Engineer: This site on phospholipase D from Actinomycetes mixes charged side chains with exposed backbone along strands and loops. How does a helical minibinder of 81 residues satisfy both, when water competes for every polar group?

Target: MSAASRLGALLGRDEASAVAAALRQRHLPHLAAQRAFPLHRAEVKLLLSDLIATVGGADLAAAVLDGIAAVPRTTCPEPVWTTPNVPGIEGRTTLAVADMINRAERSVYAATYSASSKAEYVQALTNAIDRGVSVTIVLDRGMQEKNGGAVPKALAGARMWAYAPEPAGSWTPLQHAKLVVIDGNSALVTSANFSDSAARVNLECGLLSRDPEVAGGLVRQLETLYQQGALVDF

Starting binder: LTEEDLEELDAVDDDDFDEMLAIFRRLARKVGLSPRAAQPFLWKYTDRAEEAERLGDDEALRRTTREARRAARRLLREAAQ

The two are predicted to dock like this:
């Protein structure tokens, strides 16, 4: 598979555009590759060096990346793992989720069942608020009561929603979704809560989508649930 | 908050929601509008801009940028008092 074809398989639209811009700014491949999703950076660095050599310069490589970014395509969702540090199968899933939030330029929608105010995910949301990024988070009311309200306090100012079902006998319904949507154009749906154990010790799996229709659909569904009263102000 | 600051905000191209947002963030810091207090403005107009862009609806994007600029102007003036 050519470097161009492999880069097209690895990079989403916004990533490819950002890498192209970095090359035009004369960034070397290792610096330009930092614009890619963390899980791919080492491979993207090598592919960019190969592409530049193949096409005869950074400006031509940037034009190829612009072509990659311009092609409408359905990208296959990509698995994202949070793993303990096991030799030979280590992953960077904690950094990947926090890095998604840290890269947000406009908006974050998040949902989690449990959260810790000290977890890297919550710190990333606080940093996004401080940068002037729109933050909406869906929480489980019962779990936040057990946590003493530290997470709602840490995220003060964000739009906070809770699941408010009708009572169902002896069962306590939960807000059990775990997801993040970045800038309305990428989304991660995951098993991982916004907790320190999810970040550091648990085996977690999720699916990353760079399809704006998937991201937009998730946002619209959360907004619809709020309009219908299934989600309420926290 | 100076008349020149407000003129800069007003000069933003209606197609360039991101430039409007960047100017808003800078002026908000200048007048001491906290990022947390800005959240209702941010989620309202970023949600609309992102939907307009996803649908390719240029008229909706321009309308959103104009409305956001007016709301930003009011919010900045209130914070500067």
């Amino acid at each position: 598979m050519s470097a161009a074809s492999r880069l097209g398989a690895l990079l989403g639209r916004d990533e490819a555009s950002a890498v192209a811009a970095a090359l035009r700014q004369r960034h070397l491949p290792h610096l330009a590759a930092q614009r890619a999703f963390p899980l791919h950076r080492a491979e993207v660095k090598l592919l960019l060096s190969d592409l530049i050599a193949t096409v005869g310069g950074a400006d031509l490589a940037a034009a190829v990346l612009d072509g990659i970014a311009a092609v409408p395509r359905t990208t296959c969702p990509e698995p994202v793992w949070t793993t303990p540090n096991v030799p030979g199968i280590e992953g960077r899933t904690t950094l990947a989720v926090a890095d998604m939030i840290n890269r947000a330029e406009r908006s974050v929608y998040a949902a989690t069942y449990s959260a810790s105010s000290k977890a890297e995910y919550v710190q990333a949301l606080t940093n996004a608020i401080d940068r002037g990024v729109s933050v909406t988070i869906v929480l489980d009311r019962g779990m936040q009561e057990k946590n003493g309200g530290a997470v709602p306090k840490a995220l003060a100012g964000a739009r906070m929603w809770a699941y408010a079902p009708e009572p169902a006998g002896s069962w306590t319904p939960l807000q059990h979704a775990k997801l993040v949507v970045i800038d309305g154009n990428s989304a991660l749906v995951t098993s991982a809560n916004f907790s320190d154990s999810a970040a550091r010790v648990n085996l977690e799996c999720g699916l990353l989508s760079r399809d704006p229709e998937v991201a937009g659909g998730l946002v619209r569904q959360l907004e619809t649930l709020y309009q219908q009263g299934a989600l309420v102000d926290f | 908050l100076t008349e020149e600051d407000l003129e800069e905000l007003d000069a933003v191209d209606d197609d360039d929601f991101d430039e409007m947002l960047a100017i808003f963030r800078r002026l908000a810091r200048k007048v001491g509008l906290s990022p947390r207090a800005a959240q209702p403005f941010l989620w309202k107009y970023t949600d609309r801009a992102e939907e307009a862009e996803r649908l390719g609806d240029d008229e909706a994007l321009r309308r959103t940028t104009r409305e956001a600029r007016r709301a930003a102007r009011r919010l900045l003036r209130e914070a500067a008092q």

Analyst: Mostly through its third helix, which lies across the site. All the structures and outcomes here are computed predictions, and none has been checked by experiment. In each round, the swapped residues are the binder's, and the partners I name are the target's.

Engineer: The starting binder is our working design. What about Arg25 to Gln, Pro35 to Ala and Glu53 to Tyr?

Analyst: Arg25 hydrogen-bonds to the backbone of Glu105, Arg131 and Gly132, Pro35 rests on Asp130, and Glu53 forms a salt bridge with Arg106. The modelled interaction gets much weaker, with no reliable pose. Shorter reach at 25 and lost charge at 53 are both plausible causes.

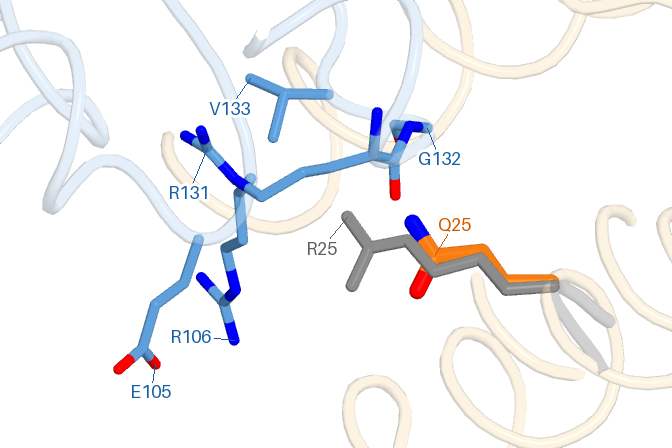
Arg25 to Gln, overlaid on the earlier pose near target Glu105, Arg131 and Gly132, with the old side chain gray, the new one orange and target residues blue. The close-ups each come from a single predicted structure, whose polar contacts are dashed; some don't hold up in repeat predictions, and the text doesn't count them.

Engineer: And Arg25 to Lys, Gln39 to Asn and Glu51 to His?

Analyst: Arg25 holds those backbone bonds. Gln39 bonds to the backbone of Val133 and Val135 while lying against Ile129, Ser134 and Gly157, and Glu51 pairs with Arg220. The result is a far weaker modelled interaction and an uncertain placement. Conservative swaps still change geometry: lysine lacks arginine's forked array of donors, and asparagine may fall short of the backbone.

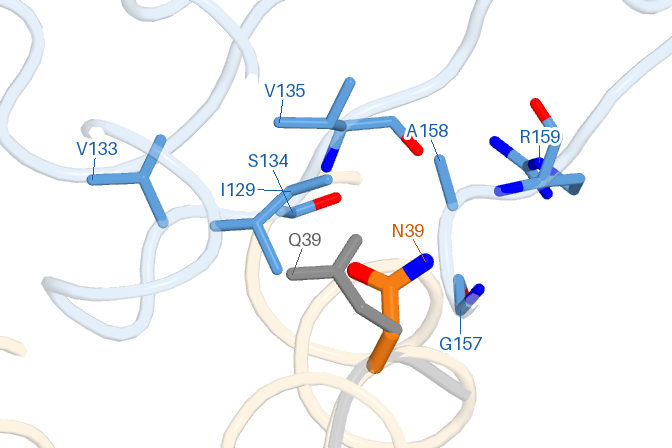
Gln39 to Asn, overlaid on the earlier pose beside target Val133, Ser134 and Val135.

Engineer: How about Trp43 to Arg with Glu51 to Tyr?

Analyst: Trp43 lies on Ala158 and Arg159 and makes a backbone hydrogen bond with Ser134, while Glu51 has its Arg220 bridge. The modelled interaction weakens sharply, and no clear pose emerges. Arginine at 43 would bring positive charge up to Arg159, though the missing bridge could matter too.

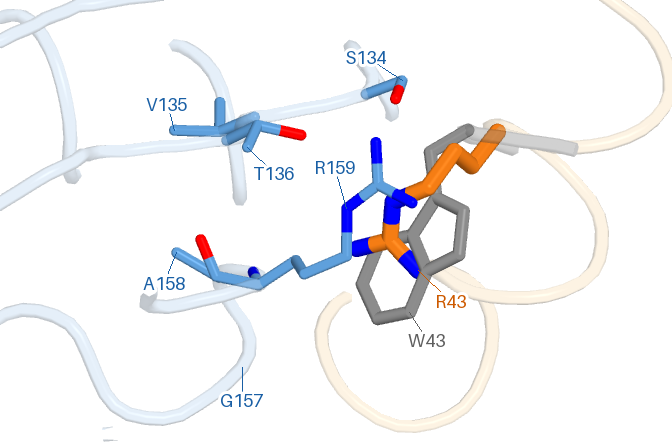
Trp43 to Arg, near target Ser134, Ala158 and Arg159.

Engineer: Suppose we take Arg25 to Met, Leu42 to Ile and Glu51 to Arg.

Analyst: Leu42 covers Gly132 and Ser134, between the backbone bonds of Arg25 and the salt bridge of Glu51. Again the modelled interaction is much weaker, without a dependable pose. Methionine's side chain cannot donate those hydrogen bonds, and arginine at 51 would probably repel Arg220.

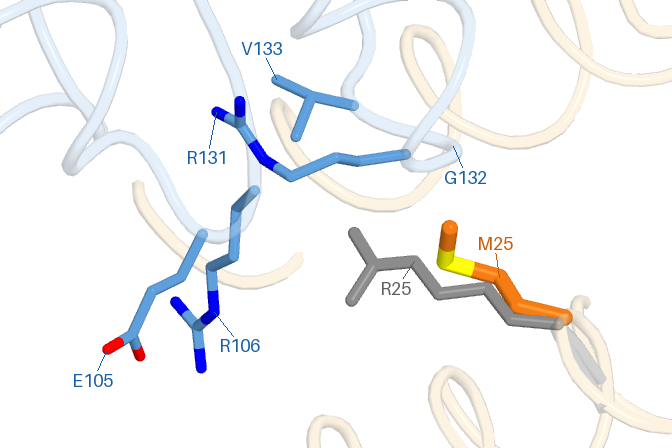
Arg25 to Met, overlaid on the earlier pose near target Glu105, Arg131 and Gly132.

Engineer: What happens with Leu42 to Phe, Glu50 to Lys and Glu51 to Lys?

Analyst: Glu50 hydrogen-bonds to Ser107 and lies against Arg106 and the like-charged Asp183. Leu42 sits on Gly132 and Ser134, and Glu51 meets Arg220. These swaps leave the modelled interaction far weaker and the binder's position unresolved. Lysines near the target's arginines are a likely liability, and the larger ring may crowd position 42.

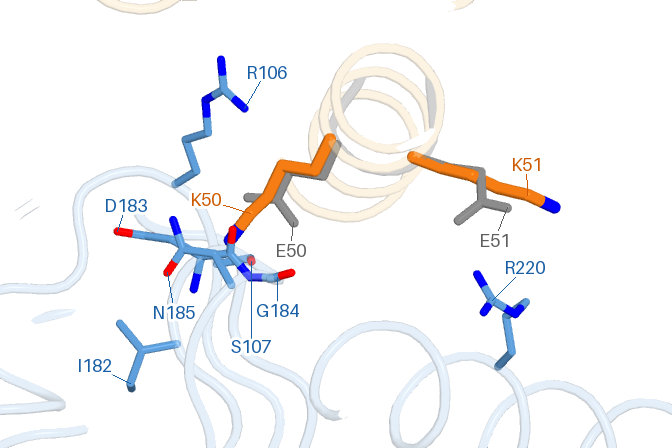
Glu50 to Lys and Glu51 to Lys, overlaid on the earlier pose near target Arg106, Ser107, Asp183 and Arg220.

Engineer: Take Arg36 to Asp, Gln39 to Phe and Asp47 to Arg.

Analyst: Arg36 bonds to the backbone of Ala154 and Ala156, as Gln39 does to Val133 and Val135. Asp47 bonds to Tyr109 and pairs with Arg159, close to the negative Glu223. The modelled interaction loses a great deal of strength, and the pose is doubtful. Neither aspartate nor phenylalanine can donate to backbone carbonyls, which may explain part of it.

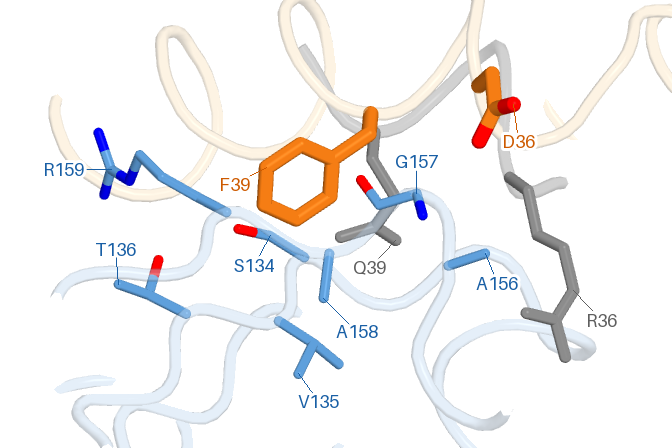
Gln39 to Phe and Arg36 to Asp, overlaid on the earlier pose near target Val135, Ala156 and Gly157.

Engineer: What of Phe17 to Lys and Trp43 to Ala?

Analyst: Phe17 only grazes Arg106, whereas Trp43 spreads over Ala158 and Arg159. The pair gives a much weaker modelled interaction with no settled pose. I suspect the loss of the broad indole surface, although removing Phe17 could also disturb the binder's own fold.

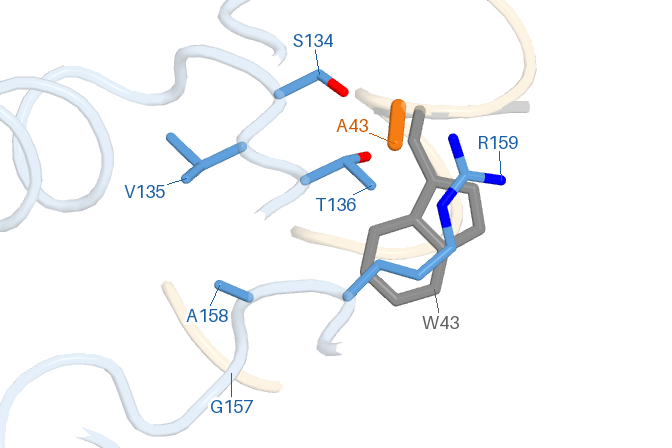
Trp43 to Ala, overlaid on the earlier pose beside target Ser134, Ala158 and Arg159.

Engineer: And Gln39 to Phe, Trp43 to Phe and Thr46 to Gly?

Analyst: Gln39 and Trp43 meet the target around Ser134, and Thr46 brushes Arg106, Ser107 and Ser134. The modelled interaction weakens greatly, leaving no trustworthy placement. The phenylalanines remove side-chain hydrogen bonding, and glycine tends to loosen a helix, so any of the three could be responsible.

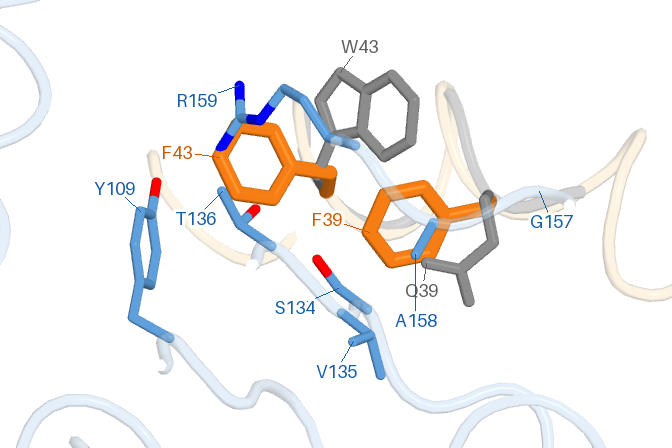
Gln39 to Phe and Trp43 to Phe, overlaid on the earlier pose near target Ser134, Val135 and Arg159.

Engineer: How do Leu42 to Ile and Arg54 to Asp fare?

Analyst: Leu42 lies on Gly132 and Ser134, and Arg54 rests on Gly216 near the like-charged Arg220. The modelled interaction comes out far weaker, with no convincing pose. Isoleucine's branch near the backbone may fit poorly, or aspartate may be unwelcome near the target's Glu213.

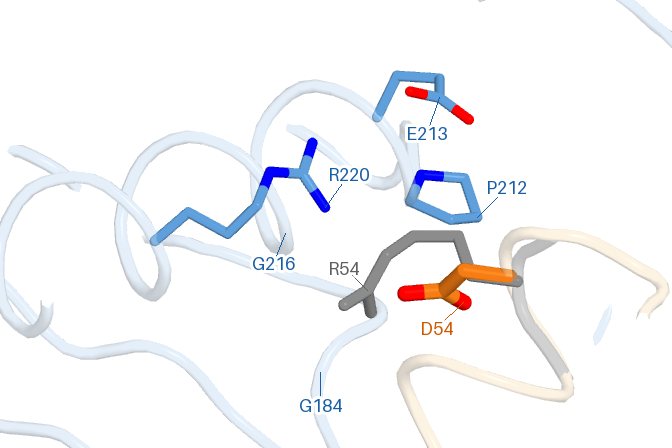
Arg54 to Asp, overlaid on the earlier pose near target Glu213, Gly216 and Arg220.

Engineer: What about Lys44 to Glu and Asp47 to Gln?

Analyst: Lys44 has no lasting contact. Asp47 engages Tyr109 and Arg159 but sits near Glu223. The modelled interaction gets stronger, and this becomes the working design. Glu44 stays out of contact, and Gln47 only skims Tyr109 and Glu223, giving up the salt bridge. Elsewhere, Trp43 gains a bond to the Val135 backbone and packing on Ser134, and Arg36 reaches Gly157, while Arg54 leaves Gly216. Relieving repulsion from Glu223 may let the helix settle, but the two swaps cannot be separated.

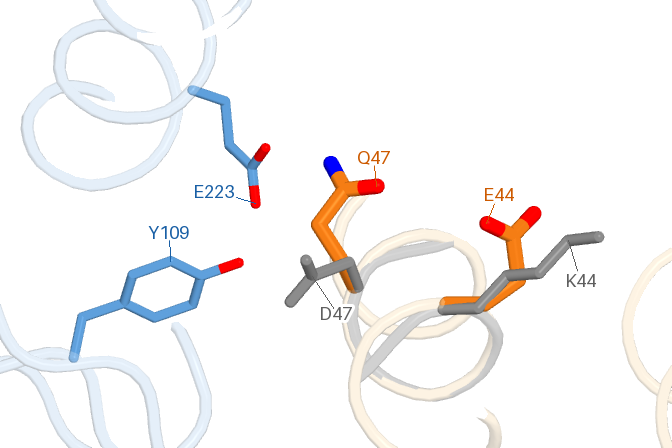
Asp47 to Gln and Lys44 to Glu, with the old binder overlaid on the new pose, near target Tyr109 and Glu223.

Engineer: From there, what do Pro35 to Val, Arg36 to Ser and Arg54 to Trp do?

Analyst: Pro35 touches Asp130, Arg36 holds the loop from Ala154 to Gly157, and Arg54 now pairs with Glu213. The modelled interaction becomes much weaker, and the pose is unreliable. Serine is probably too short for that loop, and tryptophan cannot keep the salt bridge.

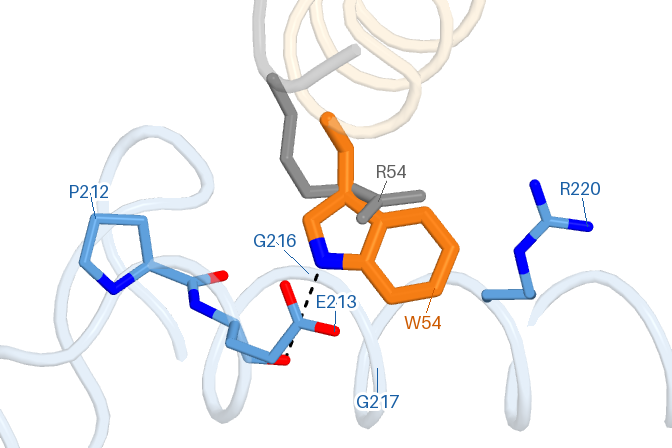
Arg54 to Trp, near target Glu213, Gly216 and Arg220.

Engineer: And Leu42 to Gln with Glu53 to Gln?

Analyst: Leu42 covers Gly132 and Ser134, and Glu53 pairs with Arg106. The modelled interaction is far weaker. Gln42 keeps the packing and even adds a bond to the Gly132 backbone, but Gln53 hardly reaches Arg106, and the binder's Arg36 loses its packing on Ala156. The new hydrogen bond may not repay the lost charge pair or the cost of burying an amide.

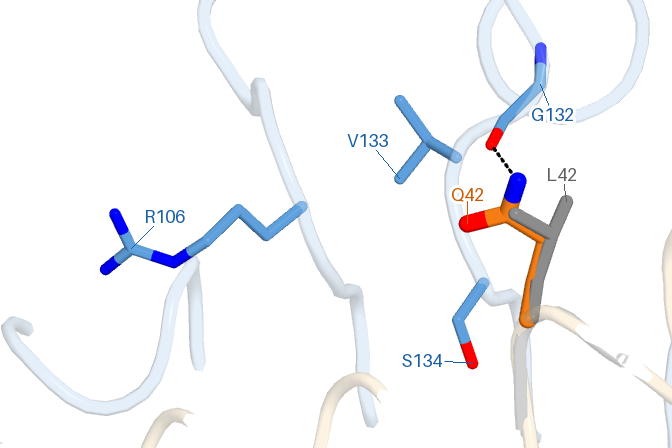
Leu42 to Gln, beside target Gly132, Val133 and Ser134.

Engineer: Consider Arg36 to Glu, Glu50 to Gln and Glu51 to Arg.

Analyst: Arg36 bonds to the Ala154 and Ala156 backbone, Glu50 to Ser107, and Glu51 pairs with Arg220. A much weaker modelled interaction follows, with no firm placement. The charge reversals would take a donor away from the loop and set arginine against arginine, and either might be enough.

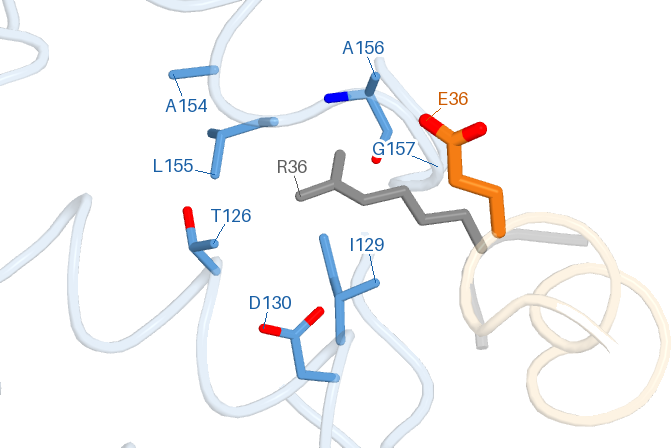
Arg36 to Glu, near target Ala154, Ala156 and Gly157.

Engineer: How about Ile23 to Val, Thr46 to Val and Arg63 to Glu?

Analyst: Ile23 and Arg63 make no consistent contact, and Thr46 now lies against Arg106 and Ser134. Here the modelled interaction strengthens, so all three swaps join the working design. Val46 touches only Arg106, the other two stay off the target, and the binder's Glu50 gains a salt bridge to Arg106. Trading a hydroxyl for a methyl may suit that arginine's hydrocarbon stem, though the distant swaps could contribute through fold or overall charge.

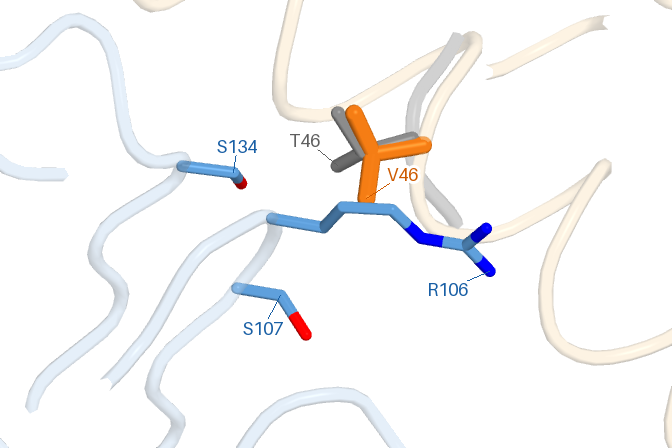
Thr46 to Val, near target Arg106, Ser107 and Ser134.

Engineer: What comes of Glu50 to Tyr and Glu53 to Gln?

Analyst: Both glutamates pair with Arg106, and Glu50 also bonds to Ser107. The modelled interaction gets considerably weaker. Tyr50 instead lies on Gly184 and bonds to its backbone, Gln53 has no stable partner, and the binder's Glu51 gains packing on Arg220. These new contacts apparently cannot replace the negative charge around Arg106.

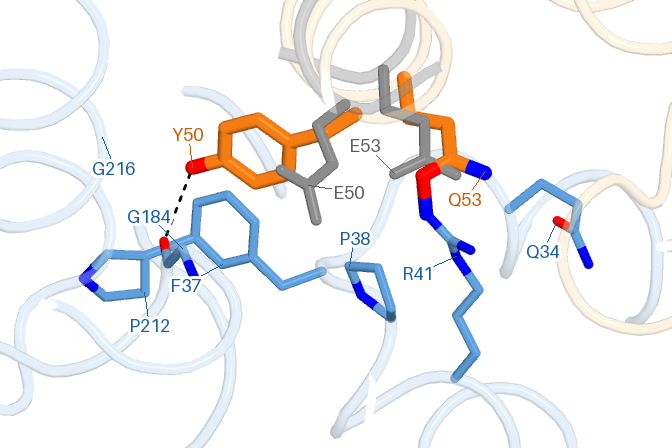
Glu50 to Tyr and Glu53 to Gln, with the old binder overlaid on the new pose, near target Gly184, Pro212 and Gly216.

Engineer: And Leu42 to Gln, Glu50 to Lys and Arg54 to Met?

Analyst: Leu42 sits on Gly132 and Ser134, Glu50 engages Arg106 and Ser107, and Arg54 pairs with Glu213 and touches Gly216. The modelled interaction turns far weaker, and no credible pose remains. Giving up the charge pairing at 50 and 54 is a likely cause, perhaps compounded by a polar residue at 42.

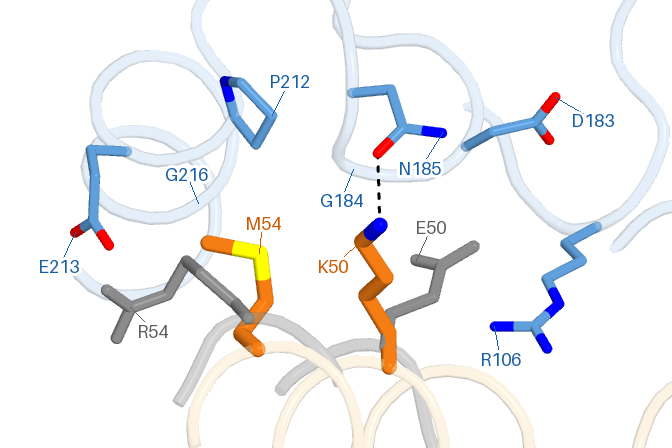
Glu50 to Lys and Arg54 to Met, near target Arg106, Asp183, Glu213 and Gly216.

Engineer: Which design comes out best overall?

Analyst: The one carrying Ile23 to Val, Lys44 to Glu, Thr46 to Val, Asp47 to Gln and Arg63 to Glu. Its modelled interaction is much stronger than the starting binder's, and its interface is predicted with confidence.

Final binder: LTEEDLEELDAVDDDDFDEMLAVFRRLARKVGLSPRAAQPFLWEYVQRAEEAERLGDDEALRETTREARRAARRLLREAAQ

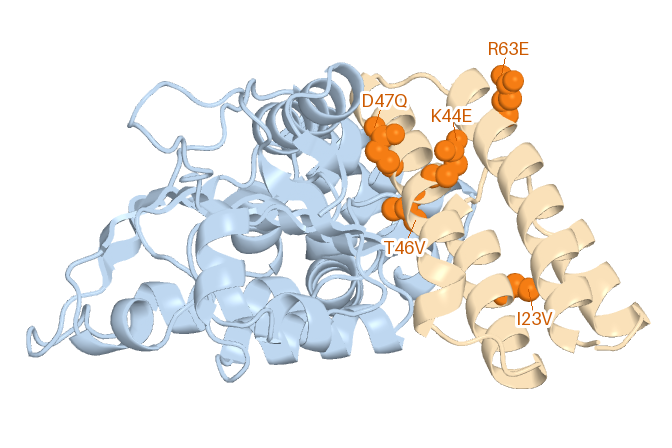
The whole final complex, with the target pale blue, the binder pale orange and side chains that differ from the start as orange spheres.

Engineer: So what does this target want from a binder?

Analyst: The predictions favor long hydrogen-bond donors for its exposed backbone: the binder's Arg25 at Glu105 and Gly132, Arg36 at Ala156, and Gln39 at Val133 and Val135. They favor nonpolar cover from the binder's Pro35, Leu42 and Val46, with Trp43 spread over the target's Ala158 and Arg159. They also favor matched charges, with the binder's Asp18, Glu50 and Glu53 around Arg106, Glu51 at Arg220 and Arg54 at Glu213, and a neutral Gln47 beside the target's Glu223.

Since swaps always come in groups, each position's role is an inference. The patterns to avoid are shortening or removing those donors, replacing Leu42 or Trp43, and neutralizing or reversing the charges at binder positions 50, 51, 53 and 54.